The target was an Mth938-like domain-containing protein from Methylophaga. The site in question consisted mostly of loops, with a few helix and strand residues, and mixed charged, polar and hydrophobic side chains.

The target sequence was: MKLSEEAVFEFNQIHSYDEQSVTVRQKNTQILKSYDLGFVLTPNQIIENIDVTNIQNLSADTLSALKALAPEVIIFATEAGLSFPLINMAKYFNEQGIGTEFMTLSSACHTYNLLLAEERSVVLLISP

The starting binder, a nanobody, was: QVQLQESGGGLVQAGGSLRLSCTYSGQTSLITRVGWFRQAPGKERETVATIDIDDGSTQYADAVKGRFTISRDNAKDTVYLEMNSLKPEDTAVYYCASRTPARRLREPSNWGQGTQVTVSS

This is the structural model for those sequences.
């Protein structure tokens, strides 16, 4: 899994995960740090002060913050099945030109790293 | 939504020094990385140096390592390029550019208008 030789370290990468945490290889420093579930990861930021506990009812402030990141795609790591609230949230982002994907934590972590390797902008929202 | 303005270019003799400045304004909280790029006549634009706005981590092109230093002053929303031991090969228009969160990770989203640096023998 490789971005480019010179910039392999420039972005936050997922190193590993388990049922309770995700270990991030931090941009630039390459320091490994584990984060309890319930945060947002981007190639440039790790956002812990954000309430993502119930993705079927994210606050307006949370939705606005995600929109401001302007990614190509937001991946929601969740065990929740499709529901009208999730479909409506997806529509909200899709109308802004932002793709949305819902998948398990394991699939989300792998997809994040794949998109990162393609140098595509991705936001990963990890619900606890 | 981010504006960048370069200054500090000019004419200098080989071996001399110049300091370029790039001041940015607008939605500056979105900026993740700022860089200096240059384009000589008849050549493609190339990266000179970049700096991560959050942690100050830098990258340099091989041709300028040891001679150029990129730095930041977050209080002034300004990035500098200190150019020492200048060579005629450094003659180019120098551009400042910023990255914000965008669809492609490495592509700068905003560019300055450029400042000419001319190094004479």
């Amino acid at each position: 899994m490789k971005l480019s030789e010179e910039a392999v370290f420039e972005f936050n990468q997922i190193h590993s995960y388990d049922e309770q945490s995700v270990t991030v290889r931090q941009k630039n420093t390459q320091i490994l740090k584990s984060y309890d579930l319930g945060f947002v990861l981007t190639p440039n930021q790790i956002i812990e002060n954000i309430d993502v506990t119930n993705i079927q009812n994210l606050s307006a402030d949370t939705l606005s913050a995600l929109k401001a990141l302007a990614p190509e795609v937001i991946i929601f790591a969740t065990e929740a099945g499709l529901s009208f609230p999730l479909i409506n949230m997806a529509k909200y982002f899709n109308e802004q030109g932002i793709g949305t994907e819902f998948m398990t934590l394991s699939s989300a972590c792998h997809t994040y790293n794949l998109l990162l390797a393609e140098e595509r902008s991705v936001v990963l929202l990890i619900s606890p | 939504q981010v504006q960048l303005q370069e200054s500090g270019g000019g004419l200098v003799q080989a071996g001399g020094s110049l300091r370029l400045s790039c001041t940015y304004s607008g939605q500056t909280s979105l900026i993740t990385r700022v860089g200096w790029f240059r384009q000589a006549p008849g050549k493609e634009r190339e990266t000179v140096a970049t700096i991560d706005i959050d942690d100050g981590s830098t990258q340099y092109a091989d041709a300028v390592k040891g001679r150029f230093t990129i730095s930041r002053d977050n209080a002034k929303d300004t990035v500098y390029l200190e150019m020492n031991s200048l060579k005629p090969e450094d003659t180019a228009v120098y551009y400042c550019a910023s990255r914000t969160p965008a669809r492609r990770l490495r592509e700068p989203s905003n560019w300055g208008q450029g400042t000419q640096v001319t190094v004479s023998s």

Nothing here was measured: every structure was computed, and every verdict on binding was a prediction drawn from it. Residues were numbered sequentially along each chain, not by an antibody scheme.

## Mutant 1: position 103

The first replacement was arginine 103 to threonine, in CDR3, the nanobody's third binding loop. The starting design had no reliable placement on the target, so Arg103 had no assignable partners. Per the model, the replacement probably impaired recognition. The mutant could not be placed reliably either, leaving the loss unexplained.

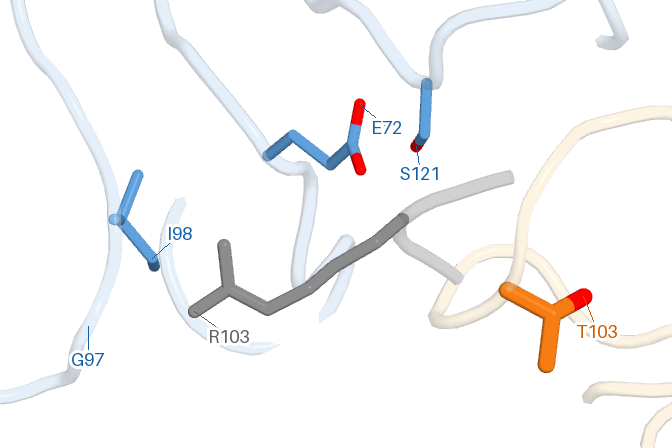
Arginine 103 to threonine, with the old side chain gray, the new one orange, and target residues Glu72, Gly97, Ile98 and Ser121 blue. These views use one predicted model apiece and draw its polar contacts as dashes; the text goes by what most predictions agree on, which may be fewer bonds.

## Mutant 2: position 106

Next came arginine 106 to tyrosine, also in CDR3 and also without known partners. Against the running best, still the starting design, the predicted outcome was a loss. No trustworthy complex emerged to show why.

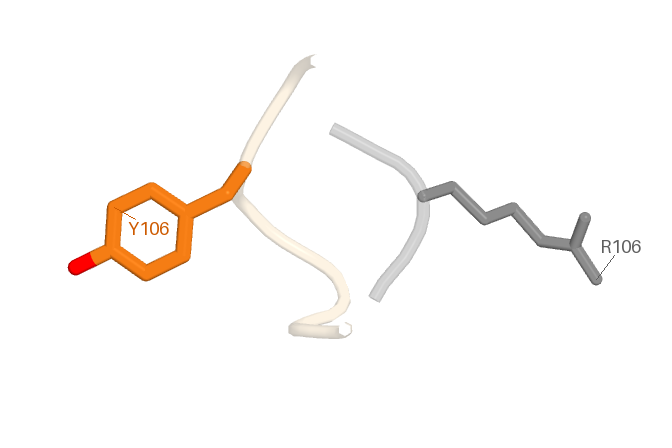
Arginine 106 to tyrosine, with the old binder laid onto the new pose and no target residue close enough to draw.

## Mutant 3: position 33

In CDR1, arginine 33 to tyrosine changed another residue whose contacts were unknown. With tyrosine in place, predicted binding was weaker than for the running best. The nanobody's placement remained uncertain.

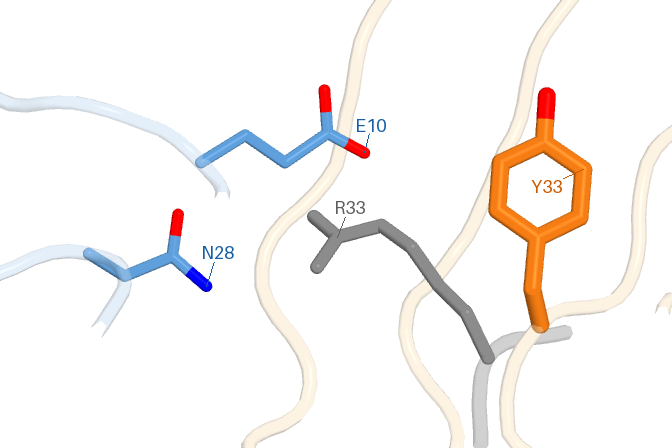
Arginine 33 to tyrosine, with target residues Glu10 and Asn28.

## Mutant 4: position 33

The same starting design then received arginine 33 to proline. Checked in silico, this looked like a downgrade. Again there were no dependable contacts to interpret, and the starting design stayed.

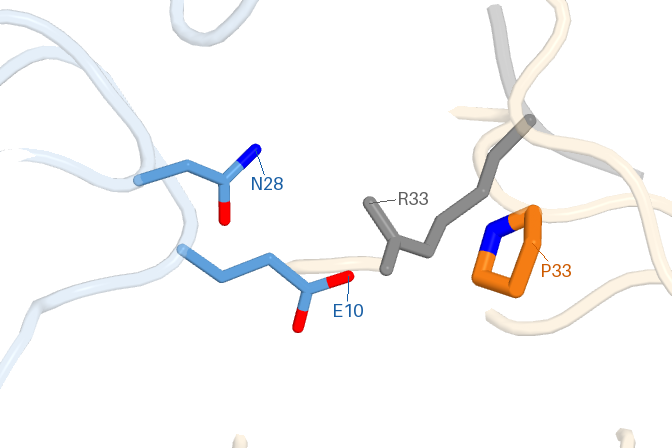
Arginine 33 to proline, with target residues Glu10 and Asn28.

## Mutant 5: positions 57 and 102

Two replacements came together: serine 57 to threonine in CDR2, and alanine 102 to glycine in CDR3. Neither old residue had established partners. The model suggested that the pair probably enhanced recognition, and both were carried forward.

The nanobody now had a credible pose. Its Thr57 rested against the target's Asn28, and the backbone of its Gly102 hydrogen-bonded to the target's Ser121. Threonine's extra methyl group may have improved packing, and glycine may have let the loop turn more easily, but neither could be credited alone.

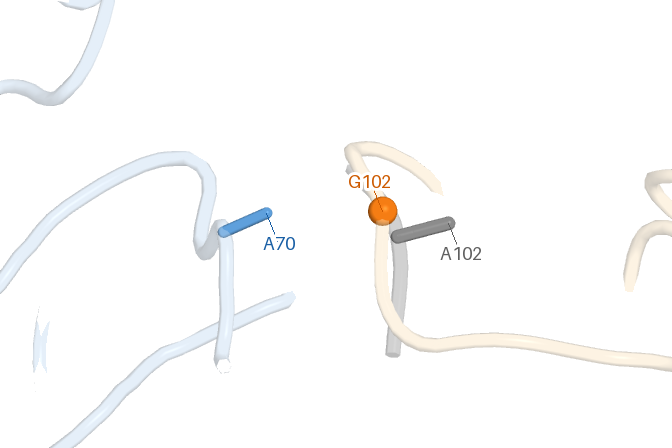
Alanine 102 to glycine, with target residue Ala70.

## Mutant 6: position 108

Proline 108 to tyrosine changed a CDR3 residue that had no lasting contact with the target. The computed outcome was a gain, and this mutant became the running best.

Tyr108 made no lasting contact either. Elsewhere, the binder's Arg33 stopped packing against the target's Glu10, though their salt bridge remained, and the binder's Arg104 no longer lay near the target's Arg120. A reshaped loop might have eased repulsion between those positive charges, but the explanation was indirect at best.

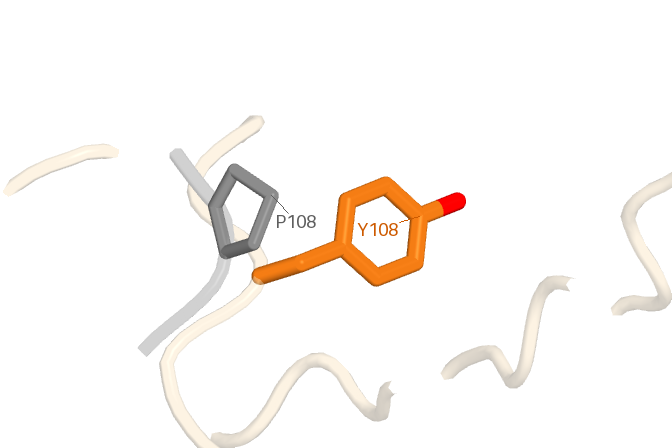
Proline 108 to tyrosine, with no target residue close enough to draw.

## Mutant 7: position 33

Arginine 33 to threonine altered the CDR1 residue that formed that salt bridge with the target's Glu10. With threonine there, modelled binding was weaker than for the running best. Thr33 had no consistent hold on the target, presumably because a short, neutral side chain could neither reach the glutamate nor complement its charge.

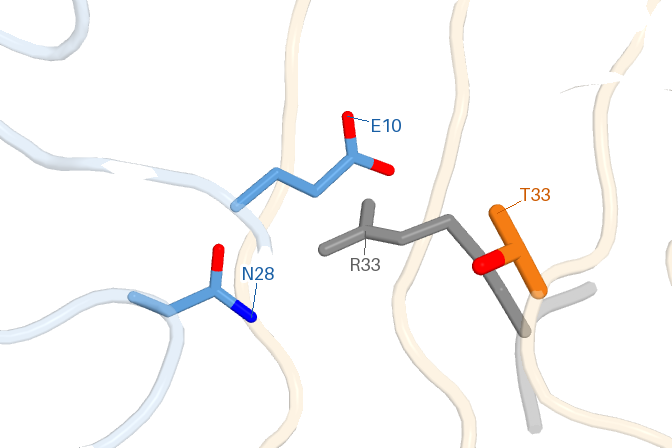
Arginine 33 to threonine, with target residues Glu10 and Asn28.

## Mutant 8: position 33

Arginine 33 to proline returned, this time in a design where the arginine paired with the target's Glu10. In silico, it looked like a step down from the running best.

Pro33 only grazed that glutamate. The binder's Leu30 gained packing against the target's Leu69, while the binder's Arg104 again approached the target's Arg120. Every replacement tried at position 33 had fared worse, consistent with a need for a long, positive side chain.

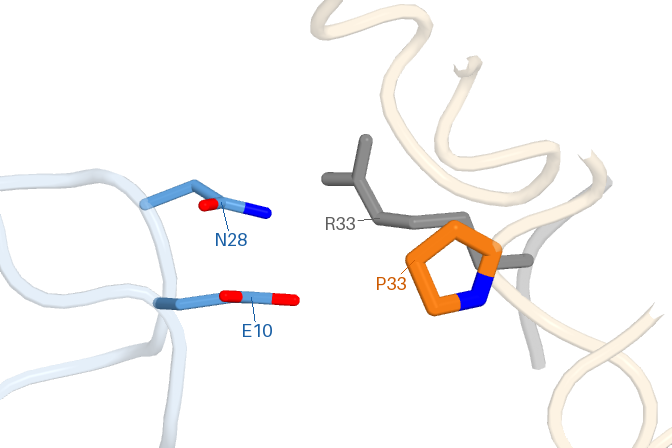
Arginine 33 to proline, shown beside target residues Glu10 and Asn28.

## Mutant 9: position 103

Back in CDR3 came arginine 103 to tryptophan. The arginine lay against the target's Glu72, hydrogen-bonded to the backbone of its Gly97, and shared a backbone-to-backbone hydrogen bond with its Ser121. Per the model, the replacement probably left recognition intact, and it was not kept.

Trp103 merely brushed the target's Ser121. That so much contact could vanish at no clear cost suggested that the arginine's interactions contributed little overall.

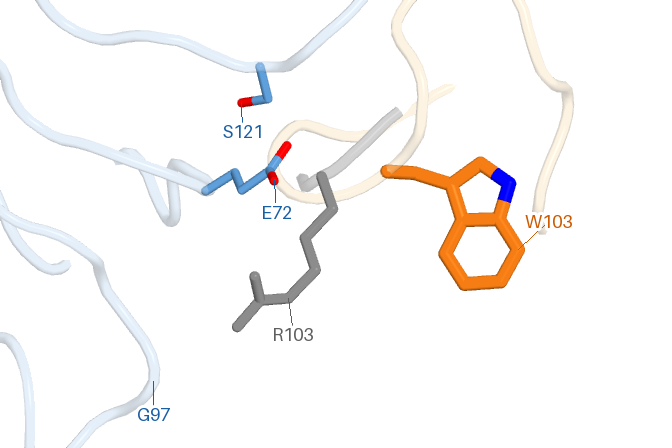
Arginine 103 to tryptophan, with target residues Glu72, Gly97 and Ser121.

## Mutant 10: positions 55 and 99

This mutant combined aspartate 55 to asparagine in CDR2 with arginine 99 to lysine in CDR3. Asp55 hydrogen-bonded to the target's Asn28, and Arg99 formed a salt bridge with the target's Glu10. Relative to the running best, the predicted outcome was a large loss.

The complex no longer had a reliable arrangement. Both replacements were chemically conservative, yet one removed a charge and the other exchanged arginine's broad guanidinium group for a single amine. Either or both could have been responsible.

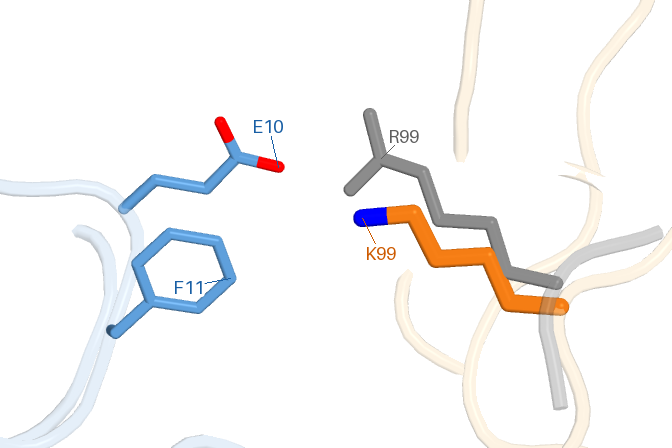
Arginine 99 to lysine, with target residues Glu10 and Phe11.

## Mutant 11: position 102

Glycine 102 to proline changed the CDR3 residue whose backbone bonded to the target's Ser121. With proline in place, expected binding was about the same, so the running best kept its glycine.

Pro102 lightly touched the target's Ala70, Pro71, Glu72 and Ser121, and binder positions 102 and 103 both lost their backbone hydrogen bonds to that serine. Apparently neither those bonds nor glycine's flexibility was essential.

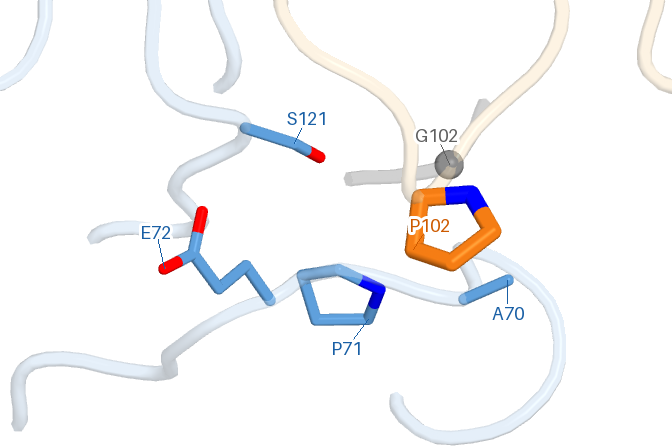
Glycine 102 to proline, with target residues Ala70, Pro71, Glu72 and Ser121.

## Mutant 12: position 99

Arginine 99 to tyrosine changed only the CDR3 arginine at that position, a salt-bridge partner of the target's Glu10. Checked computationally, it looked like a severe downgrade from the running best.

The nanobody again lost its defined pose. Tyrosine could not supply the positive charge, and the earlier lysine-containing mutant hinted, without proving it, that arginine's shape mattered too.

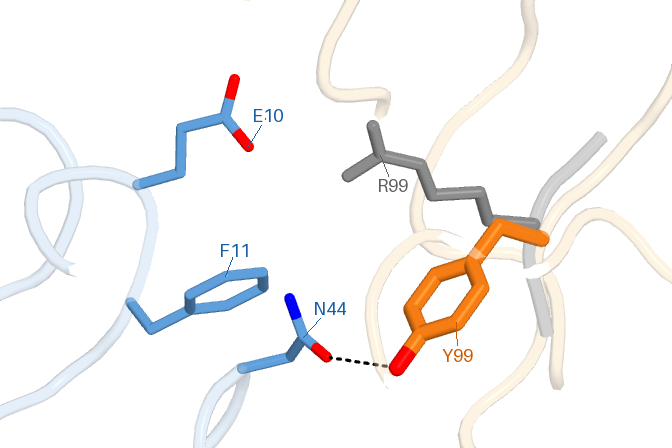
Arginine 99 to tyrosine, with target residues Glu10, Phe11 and Asn44.

## Mutant 13: position 101

Proline 101 to phenylalanine enlarged a CDR3 residue that rested on the target's Leu69. According to the model, this probably enhanced recognition greatly, and the mutant became the running best.

Phe101 packed against the target's Pro43, Leu69, Pro71, Ser121 and Val123. The likely reason for the gain was that its ring covered a largely hydrophobic patch that proline could not span. The binder's Leu30 also met the target's Leu69, and its Arg104 hydrogen-bonded to the backbone of the target's Glu118. The predicted gain came even though that arginine neared the target's Arg120 and the binder's Arg103 lost its backbone bond to the target's Ser121.

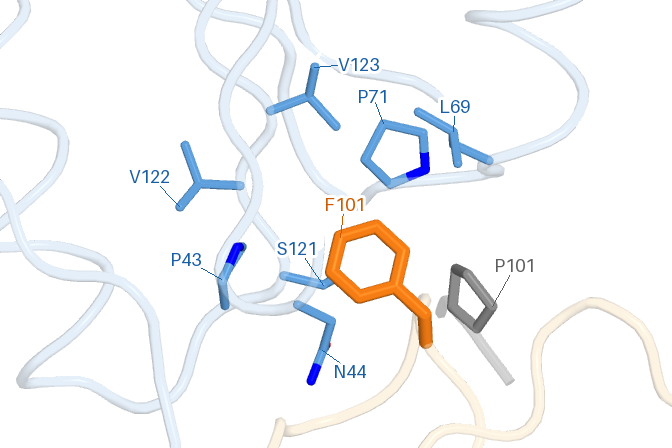
Proline 101 to phenylalanine, with target residues Pro43, Asn44, Leu69, Pro71, Ser121, Val122 and Val123.

## Mutant 14: position 105

Further along CDR3 came leucine 105 to phenylalanine. The leucine nestled among the target's Phe11, Pro43, Glu119, Arg120 and Ser121, with a backbone-to-backbone hydrogen bond to that glutamate. Compared with the running best, the computed outcome was a heavy loss.

Phe105 kept those neighbours and added the target's Leu116, but the backbone bond disappeared. The binder's Arg104 lost its bond to the target's Glu118, and its Arg106 lost a salt bridge to the target's Glu10, although its Arg103 regained contact with the target's Glu72 and Gly97. The ring was probably too bulky for this spot and displaced the loop.

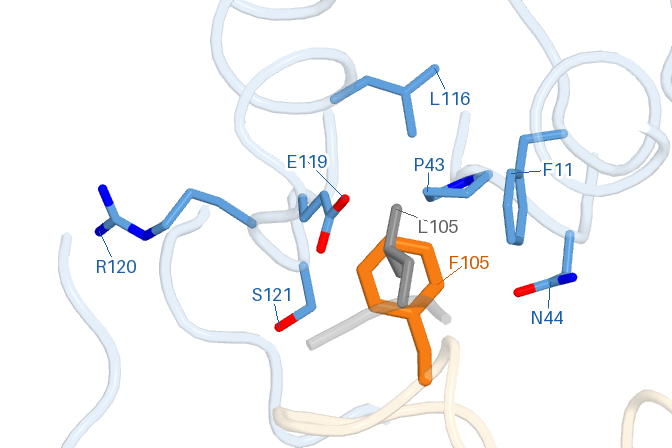
Leucine 105 to phenylalanine, with target residues Phe11, Pro43, Asn44, Leu116, Glu119, Arg120 and Ser121.

## Mutant 15: position 104

Arginine 104 to tryptophan changed the CDR3 residue that bonded to the backbone of the target's Glu118 while lying against its like-charged Arg120. With tryptophan in place, predicted binding was far weaker than for the running best.

Trp104 still packed against the target's arginine, but the hydrogen bond was gone. Removing the apparent repulsion seemingly did not make up for losing a flexible, polar side chain.

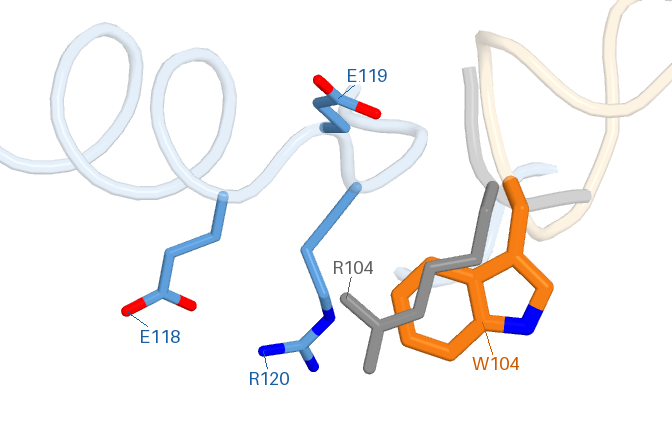
Arginine 104 to tryptophan, with target residues Glu118, Glu119 and Arg120.

## Mutant 16: position 103

Arginine 103 to proline altered a CDR3 residue that by now only skimmed the target's Glu119 and Ser121. In silico, this looked like a major downgrade from the running best.

Pro103 made glancing contact with the target's Glu72, Glu119, Arg120 and Ser121. The binder's Leu30 left the target's Leu69, and its Arg104 lost the bond to the target's Glu118. Since tryptophan had been tolerated here in an earlier design, proline's constrained backbone was a likelier cause than the missing charge.

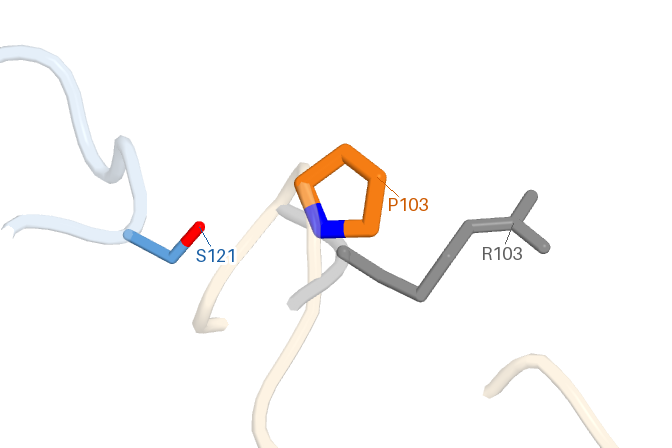
Arginine 103 to proline, with target residue Ser121.

## Mutant 17: position 103

Arginine 103 to histidine started from the same faint contacts with the target's Glu119 and Ser121. Per the model, it probably enhanced recognition over the running best, and it was kept.

His103 itself only brushed the target's Glu72, Glu119 and Ser121. The binder's Leu30 gained packing against the target's Ala70, and its Arg106 gained a backbone hydrogen bond to the target's Glu119, while its Phe101 no longer packed against the target's Leu69. Histidine's own contacts did not explain the gain; it may have helped the surrounding loop settle.

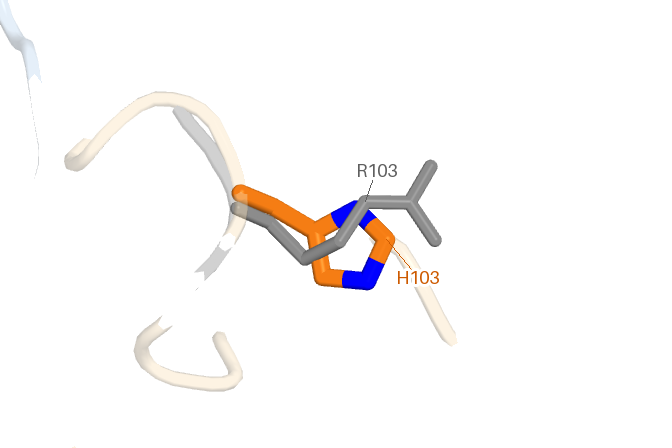
Arginine 103 to histidine, with no target residue close enough to draw.

## What the predictions favored

The best design overall was mutant 17, which carried Thr57, Phe101, Gly102, His103 and Tyr108. It had a confidently modelled interface and was predicted to bind far better than the start.

Its sequence was: QVQLQESGGGLVQAGGSLRLSCTYSGQTSLITRVGWFRQAPGKERETVATIDIDDGTTQYADAVKGRFTISRDNAKDTVYLEMNSLKPEDTAVYYCASRTFGHRLREYSNWGQGTQVTVSS

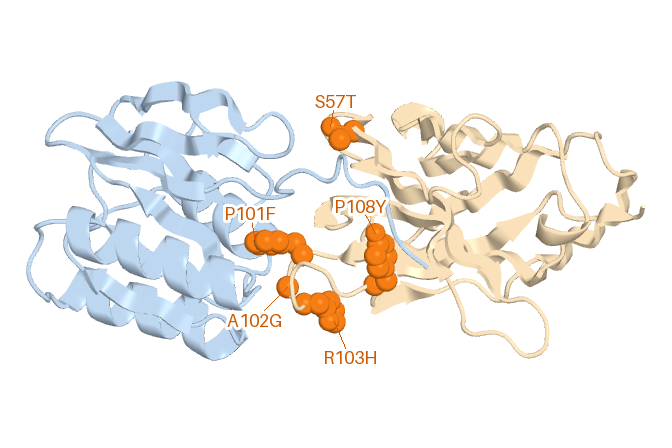
The whole final complex, with the target pale blue, the binder pale orange, and side chains that differ from the start as orange spheres.

The predictions favored hydrophobic side chains sized to their surroundings: an aromatic ring at binder position 101, over the target's Pro43, Pro71 and Val123, but leucine at binder position 105, beside the target's Phe11. They also favored arginines at binder positions 33 and 99, paired with the target's Glu10, and at 106, which bridged to that residue and the target's Glu119. The binder's Arg104 was preferred to tryptophan despite its like-charged neighbour.

In CDR2, the binder's Asp52 and Asp54 paired with the target's Lys27, and its Asp52, Asp55 and Thr57 hydrogen-bonded to the target's Asn28, though none was tested alone. Binder position 102 accepted glycine or proline, while His103 and Tyr108 seemed to help indirectly. The changes to avoid, by these predictions, were removing the arginines around the target's Glu10, putting bulky aromatics at binder positions 104 or 105, and placing proline at 103.